How does a small protein hold on to a surface where greasy patches lie interleaved with charges? That is the problem posed by this site on septicolysin. Its helices display a tryptophan and several aliphatic side chains among glutamates, arginines and glutamines, and a binder that covers the nonpolar ones must also accommodate their polar neighbours.

Here is the target: MLHNGPMKLAEALIERADLQKRAAQLEERLVQNMQVQEGEVPAEDPRELLNELLTVSSALEVLLPRIHRANLSATLPSGQTLTDALTRRDLLDARLKALRRAATAAAERQTRYSNSELRMVAVIPPSELQKLADVMAKERRELEVQIQQANWQTDLPGSGA

And here is our starting minibinder, 63 residues long: MTEEEAAAEGEKVLAELDAEEYAEQVLKVLRSMAENNPERTTPELVRRYVEYYLDLKKGEIPQ

Predicted structure:
Amino acid sequence: MLHNGPMKLAEALIERADLQKRAAQLEERLVQNMQVQEGEVPAEDPRELLNELLTVSSALEVLLPRIHRANLSATLPSGQTLTDALTRRDLLDARLKALRRAATAAAERQTRYSNSELRMVAVIPPSELQKLADVMAKERRELEVQIQQANWQTDLPGSGA
Amino acid sequence: MTEEEAAAEGEKVLAELDAEEYAEQVLKVLRSMAENNPERTTPELVRRYVEYYLDLKKGEIPQ
């Protein structure tokens, strides 16, 4: 049900997520009903499931371009574009993942594959990697709040805008 | 809803979903949502948003 004012980007993102979940559920139900033993009928009609799935898919096709256009046009109060903020958040996530994997690898015991006369040593201390990760994690948390707030302040443009 | 009402509803939903670890971030957003969009902010929308936020944290959906 549409709100009387223009839909907010955040509302569209929530609706997109709901549609994606419904599409996945419909696809799973469709697959489960594609074959039956001769003489039986499926628990759910696969033609109806397929029609619903295609309807949900069409709704996504209408909604997603509007979300993309809103992402491109919106700004945060800092003046940063929403697109740049989303990119920054994604790259902070990638850096955090890499730093945490590196810290785990640096701390990993290698006795199973090591010569007992020579031990494995960390080239970069795990504590140094963890400090860098802590700084980036704080920035990522703060940026996420700013993005989510901007999503609630950004109007979704109309179709074909 | 007011900011206070939205934050209280958000705390309730986070407790129901055993997700209070996200309260700091979620409540900041919910307060801002209610401040800027009081008429559109309903208990249903607060719940949908909290559930959506948790799905994002699980890595199940991108923006």

All the structures and binding outcomes we will discuss come from computational prediction, and none has been measured.

The binder sets its second helix against the target's V145 and W152, and its third against the stretch around the target's I14, with loops reaching out on either side. We compare each mutant with the template, meaning the best design so far.

We begin in the binder's third helix with R48Y, which is predicted to weaken binding severely. The arginine lies against the target's I14 and forms salt bridges with its E15 and D18. With tyrosine, the binder cannot be placed reliably. A neutral ring presumably makes a poor substitute for a positive charge beside these acids.

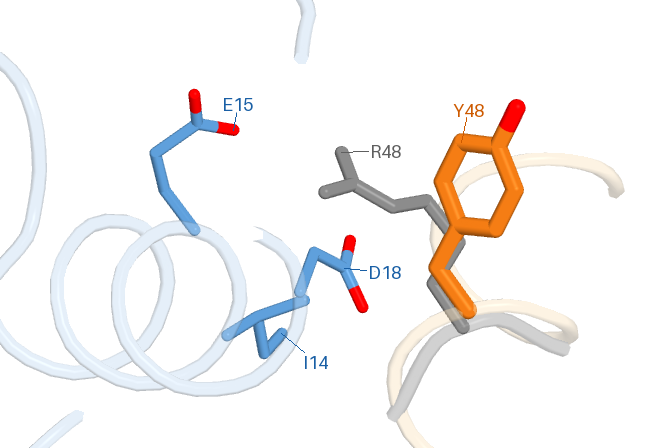
R48Y beside target I14, E15 and D18, with the old side chain in gray, the new one in orange and target residues in blue. The close-ups each come from a single predicted structure, whose polar contacts are dashed; a bond that most other predictions lack is treated as absent in the text.

One turn along, with Y52L, predicted affinity falls steeply. The tyrosine covers a nonpolar patch made of the target's L13, I14 and A17. The mutant has no dependable bound structure, but we can infer that leucine, though hydrophobic, lacks the reach and flat face to cover that patch.

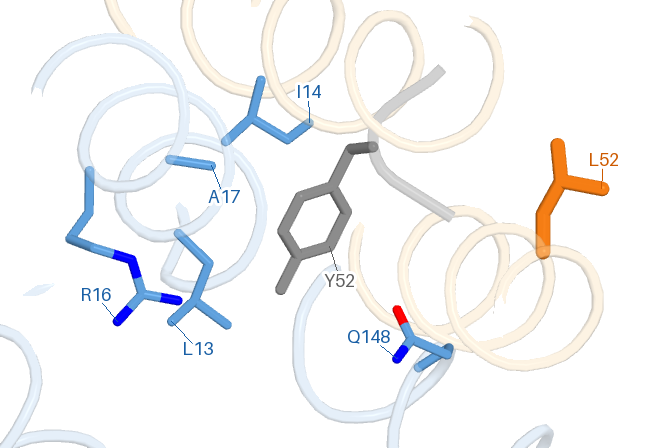
Y52L, laid onto the earlier design's pose, with target L13, I14, R16, A17 and Q148.

In the second helix, Q25F is expected to hurt. Glutamine rests on the target's R141 and V145, whereas phenylalanine leaves R141 and lies across target E144, V145 and Q148. The binder's Y53 gains contact with that Q148 as its Y49 stops packing there. The ring may be disturbing a polar area to which it offers no hydrogen bond.

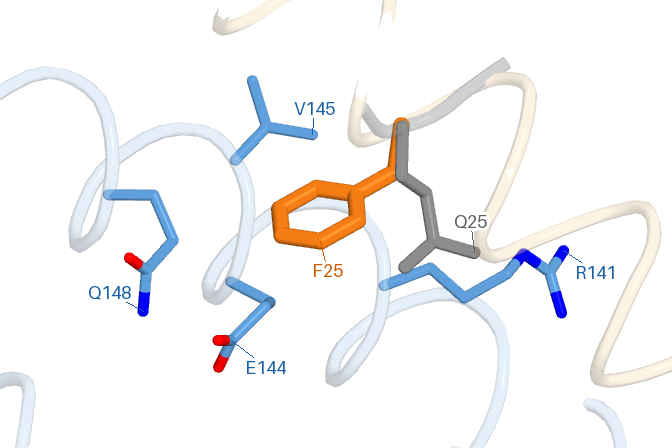
Q25F with target R141, E144, V145 and Q148.

I61K, in the binder's tail, is predicted to impair binding. Either side chain touches the target's A17, but the backbone hydrogen bond from binder P62 switches from target R16 to R89. Lysine is probably a less suitable cover for an alanine in such basic surroundings.

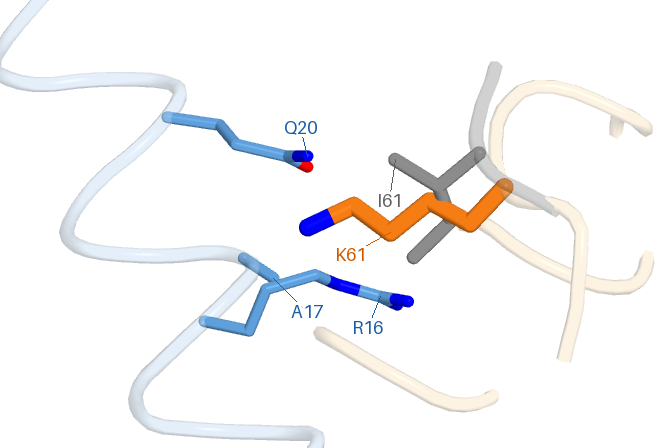
I61K with target R16, A17 and Q20.

M33I, in the second helix, leaves predicted binding essentially unchanged. Isoleucine sits against the target's W152 as methionine does, although binder N37 loses its hydrogen bond to that tryptophan's backbone, and binder R48 and Y49 come off target I14. Another nonpolar side chain seems acceptable here, but with no gain we keep methionine.

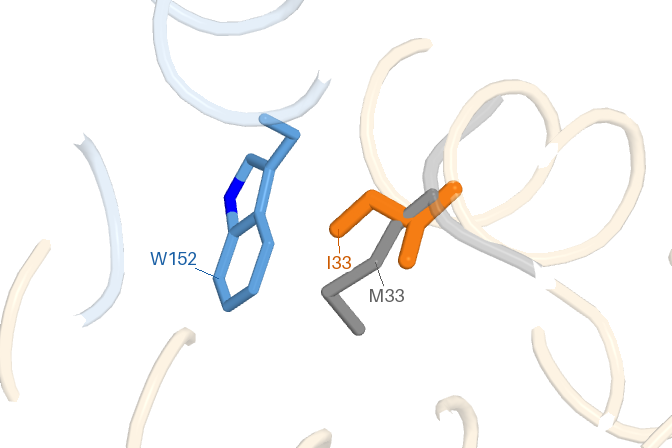
M33I with target W152.

For K28F, on the same helix, the predicted effect is negative. Lysine leans on the target's V145, and phenylalanine reaches its E144 as well. But the binder shifts, taking its Q25 and V29 off target V145 and its S32 off target Q149. The added contact apparently comes at the expense of how the helix is seated.

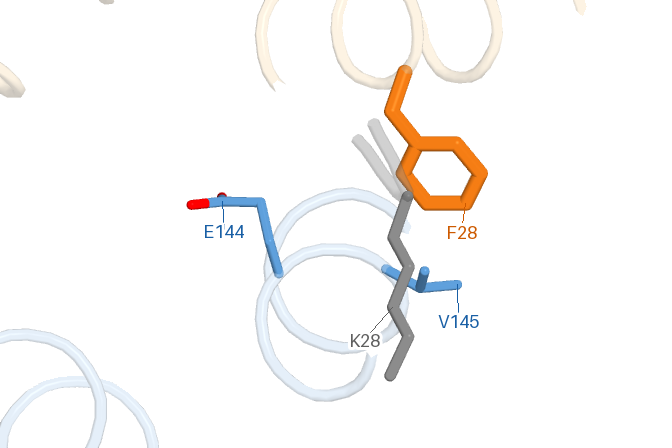
K28F, with the old binder laid onto the new pose, beside target E144 and V145.

Now to the loop between the second and third helices, where R40F is predicted to weaken binding greatly. Arginine hydrogen-bonds to the target's H3 and P6 backbone and forms a salt bridge with its E11. Phenylalanine keeps the packing against target H3, K8 and E11 and adds W152, but the polar bonds vanish and the binder moves. Packing alone does not seem to be enough.

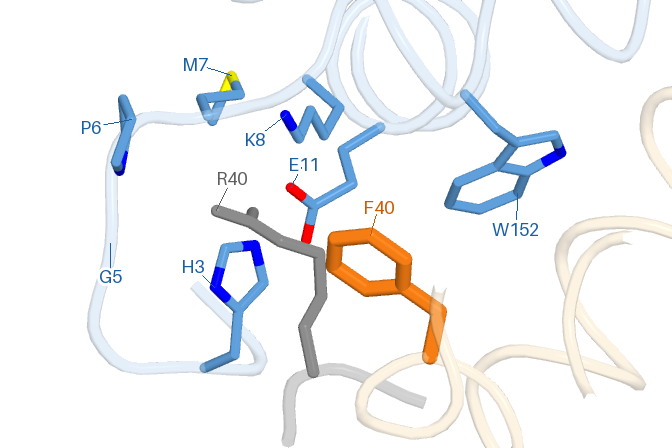
R40F with target H3, G5, P6, M7, K8, E11 and W152.

With L56R, in the third helix, predicted affinity falls. Leucine only grazes the target's Q148. Arginine finds a salt bridge with target E144, but also brings its charge near target R89 and R140, and binder Q63 loses a hydrogen bond to target N151. Repulsion plausibly outweighs the new attraction.

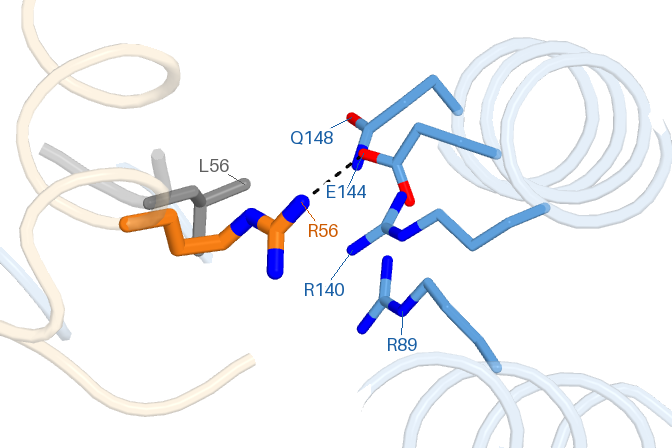
L56R with target R89, R140, E144 and Q148.

Back in the loop, R40P is expected to hurt badly. Proline makes no lasting contact in place of the arginine's network, and the binder shifts, giving up packing on the target's V145 and Q149. As with phenylalanine, losing the charged group is a likely cause, and proline may also constrain the loop.

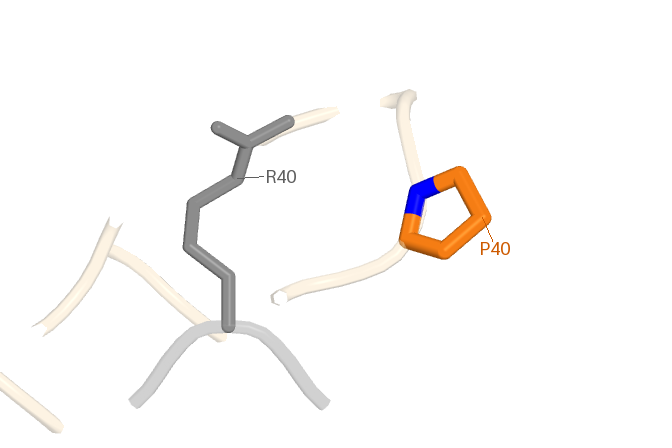
R40P, with the old binder laid onto the new pose and no target residue close enough to draw.

N36S, at the end of the second helix, is predicted to improve binding. Asparagine and serine both merely brush the target's Q153, so the contacts do not explain the gain. This mutant becomes the template, and we carry S36 forward.

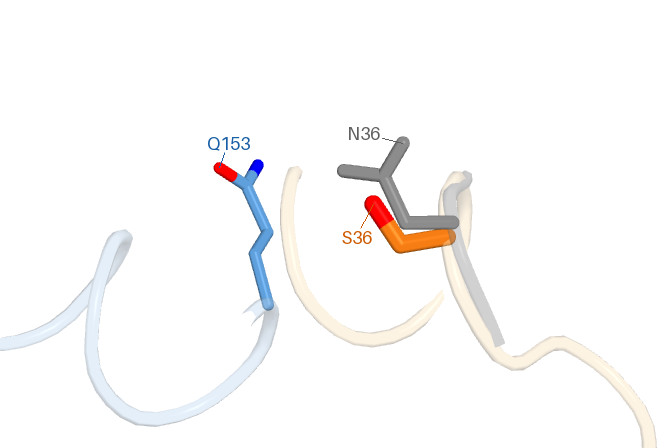
N36S with target Q153.

On that template, R40H has a strongly negative predicted effect. Histidine nestles against the target's H3, K8 and E11, but offers E11 a hydrogen bond in place of a salt bridge and misses the target's P6 backbone. Taken with phenylalanine and proline, this shorter, mostly neutral residue suggests that the position depends on arginine's reach and charge.

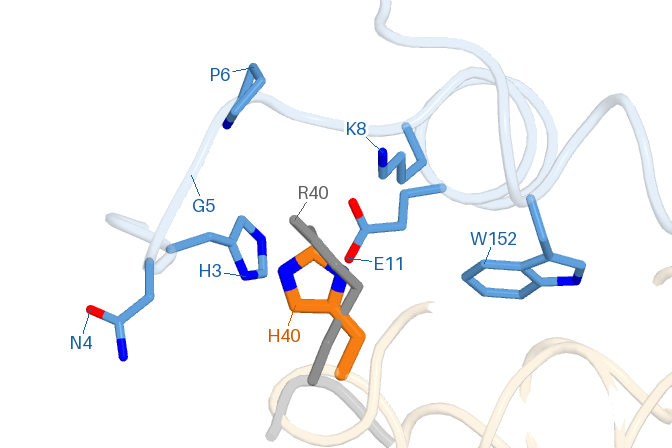
R40H with target H3, N4, G5, P6, K8, E11 and W152.

V29T, in the middle of the second helix, is predicted to impair binding severely. Valine fits against the target's V145 and Q148, while the threonine mutant yields no trustworthy bound arrangement. These side chains are nearly the same shape, with a hydroxyl replacing a methyl, so the likely cost is that of burying a polar group.

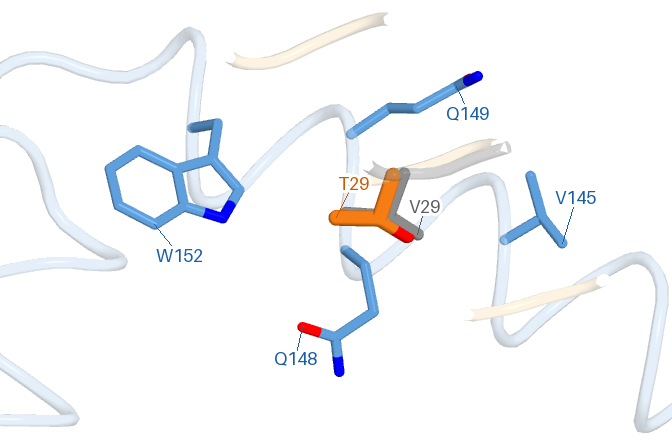
V29T with target V145, Q148, Q149 and W152.

Take L45F, in the third helix, and predicted affinity drops sharply. Leucine contacts the target's W152, and phenylalanine reaches its I14 too. Meanwhile, hydrogen bonds disappear between binder S32 and target Q153, and between binder N37 and the target's W152 backbone. Perhaps the larger ring acts as a wedge beside the tryptophan.

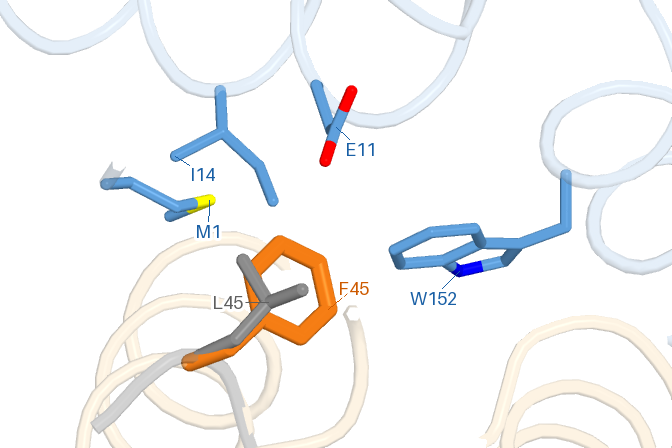
L45F with target M1, E11, I14 and W152.

M33Q is expected to hurt a great deal. Glutamine still lies on the target's W152, but the binder's S32 and N37 lose their hydrogen bonds, and its R40 no longer packs against target E11. Since isoleucine is tolerated even without the N37 bond, the likelier problem is a polar amide where the tryptophan has had a nonpolar partner.

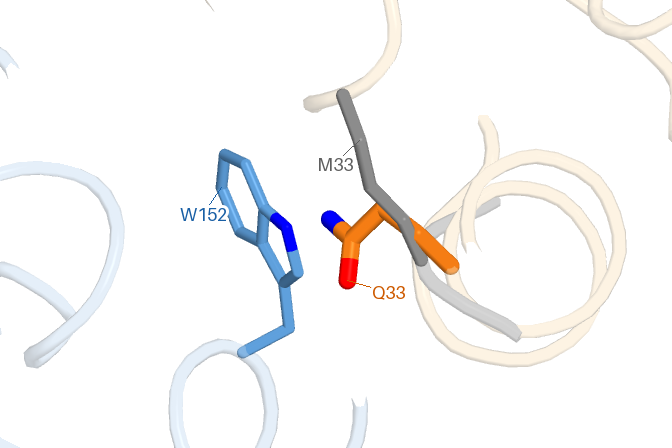
M33Q with target W152.

Q25Y is predicted to weaken binding markedly. Like phenylalanine, tyrosine trades the target's R141 for its E144 while staying on V145. Aromatic bulk seems ill suited to this position, though the contacts do not tell us why tyrosine costs so much.

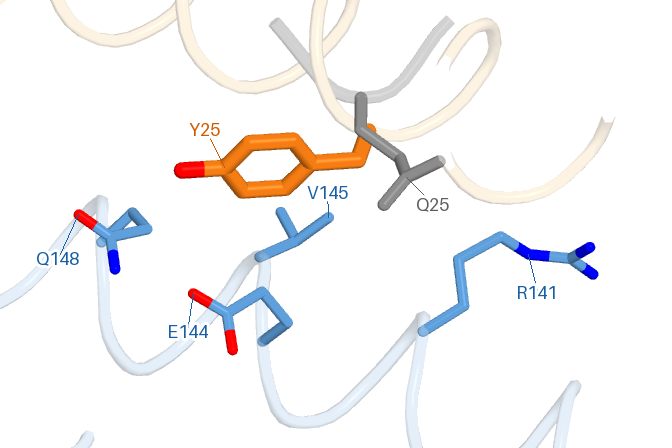
Q25Y with target R141, E144, V145 and Q148.

At the end of the third helix, K57N has a negative predicted effect. Lysine sits near the like charge of the target's R140, and asparagine removes that repulsion while hardly touching the arginine. However, binder Q25 leaves target V145, binder I61 leaves target A17, and binder S32 loses its bond to target Q153. Those distant losses may outweigh the local relief.

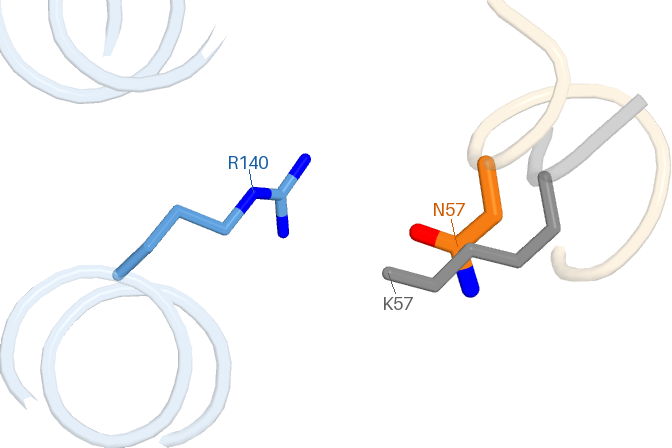
K57N with target R140.

The loop mutation E39Y is predicted to impair binding. Old and new side chains alike only skim the target's N4, so there is no clear local explanation. Elsewhere, binder E21 gains a salt bridge with target R141, while hydrogen bonds to target Q153 and N151 are lost.

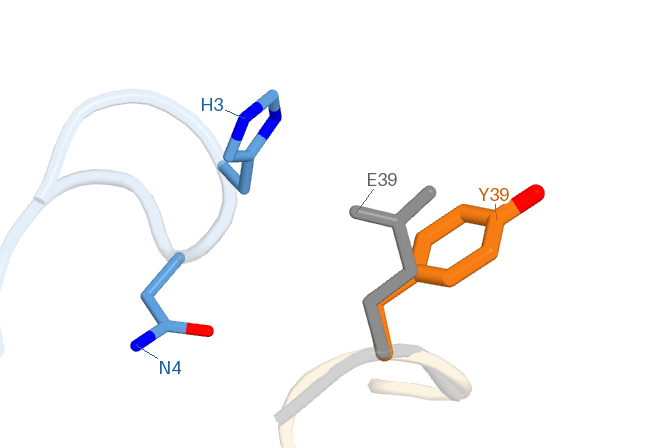
E39Y with target H3 and N4.

With S32T, in the second helix, predicted affinity rises. Serine rests on the target's Q149 and hydrogen-bonds to its Q153. Threonine bonds to Q149 instead and packs against both glutamines, although binder R40 gives up packing on target K8 and E11. The added methyl probably makes a snugger fit while the hydroxyl still has a partner. This mutation joins N36S in the template.

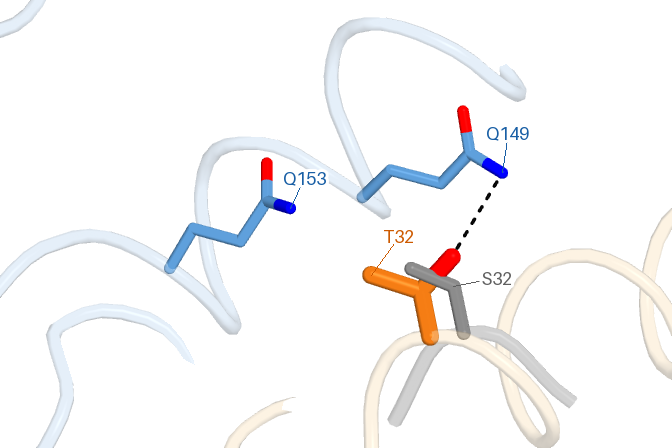
S32T with target Q149 and Q153.

Y53F, in the third helix, is expected to hurt. Tyrosine has no consistent contact with the target, whereas phenylalanine settles against target E144 and Q148. The contacts alone do not account for the decline, though covering polar groups with a ring that cannot hydrogen-bond to them may carry a cost. We keep the tyrosine.

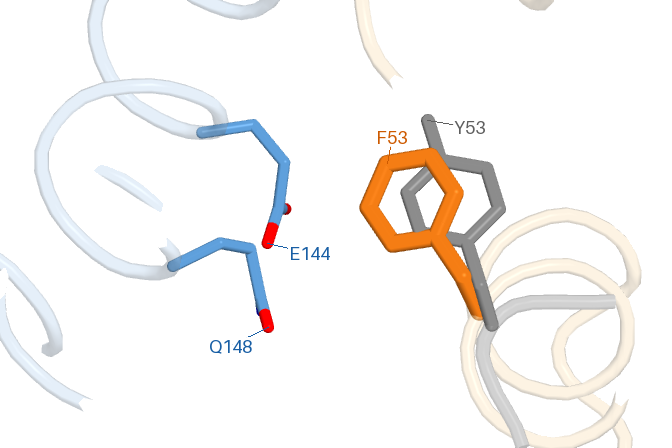
Y53F with target E144 and Q148.

The best design overall is therefore S32T/N36S. Its interface is modelled with confidence, and it is predicted to bind far better than the starting design.

Here is its sequence: MTEEEAAAEGEKVLAELDAEEYAEQVLKVLRTMAESNPERTTPELVRRYVEYYLDLKKGEIPQ

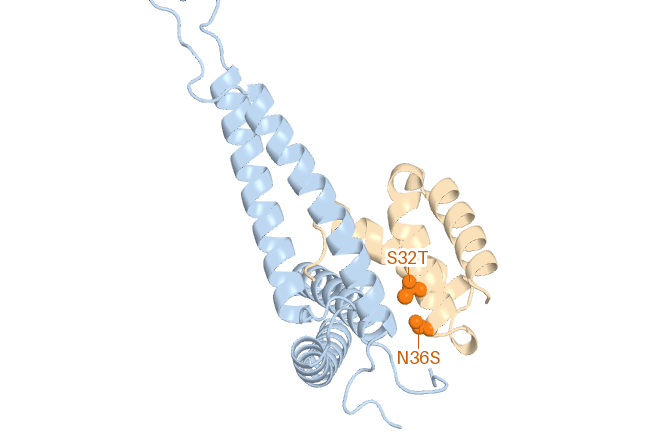
The final complex, with the target in pale blue, the binder in pale orange and the side chains changed by S32T/N36S as orange spheres.

So what does this target want from a binder? The predictions favor a closely fitted nonpolar centre. The binder's V29 meets target V145 and Q148. Its L45, with methionine or isoleucine at position 33, covers target W152, and its aromatic Y52 spans target L13, I14 and A17. In the tail, isoleucine is preferred to lysine at position 61. Binder Y49 also bridges target I14 and W152, although no mutant tests it.

Around that centre, the predictions favor long, positive side chains facing the acids, with binder R40 at target E11 and binder R48 at target E15 and D18. Near the target's Q149 and Q153 they favor small hydroxyl-bearing residues, threonine at binder position 32 and serine at 36.

They argue against aromatic bulk at binder positions 25, 28, 39 and 45, polar replacements at 29 and 33, and a positive charge at 56 beside the target's arginines. They also favor leaving the binder's Y53 and K57 alone. On this surface, an added contact often comes with weaker predicted binding, so judge each mutation by what happens across the whole interface.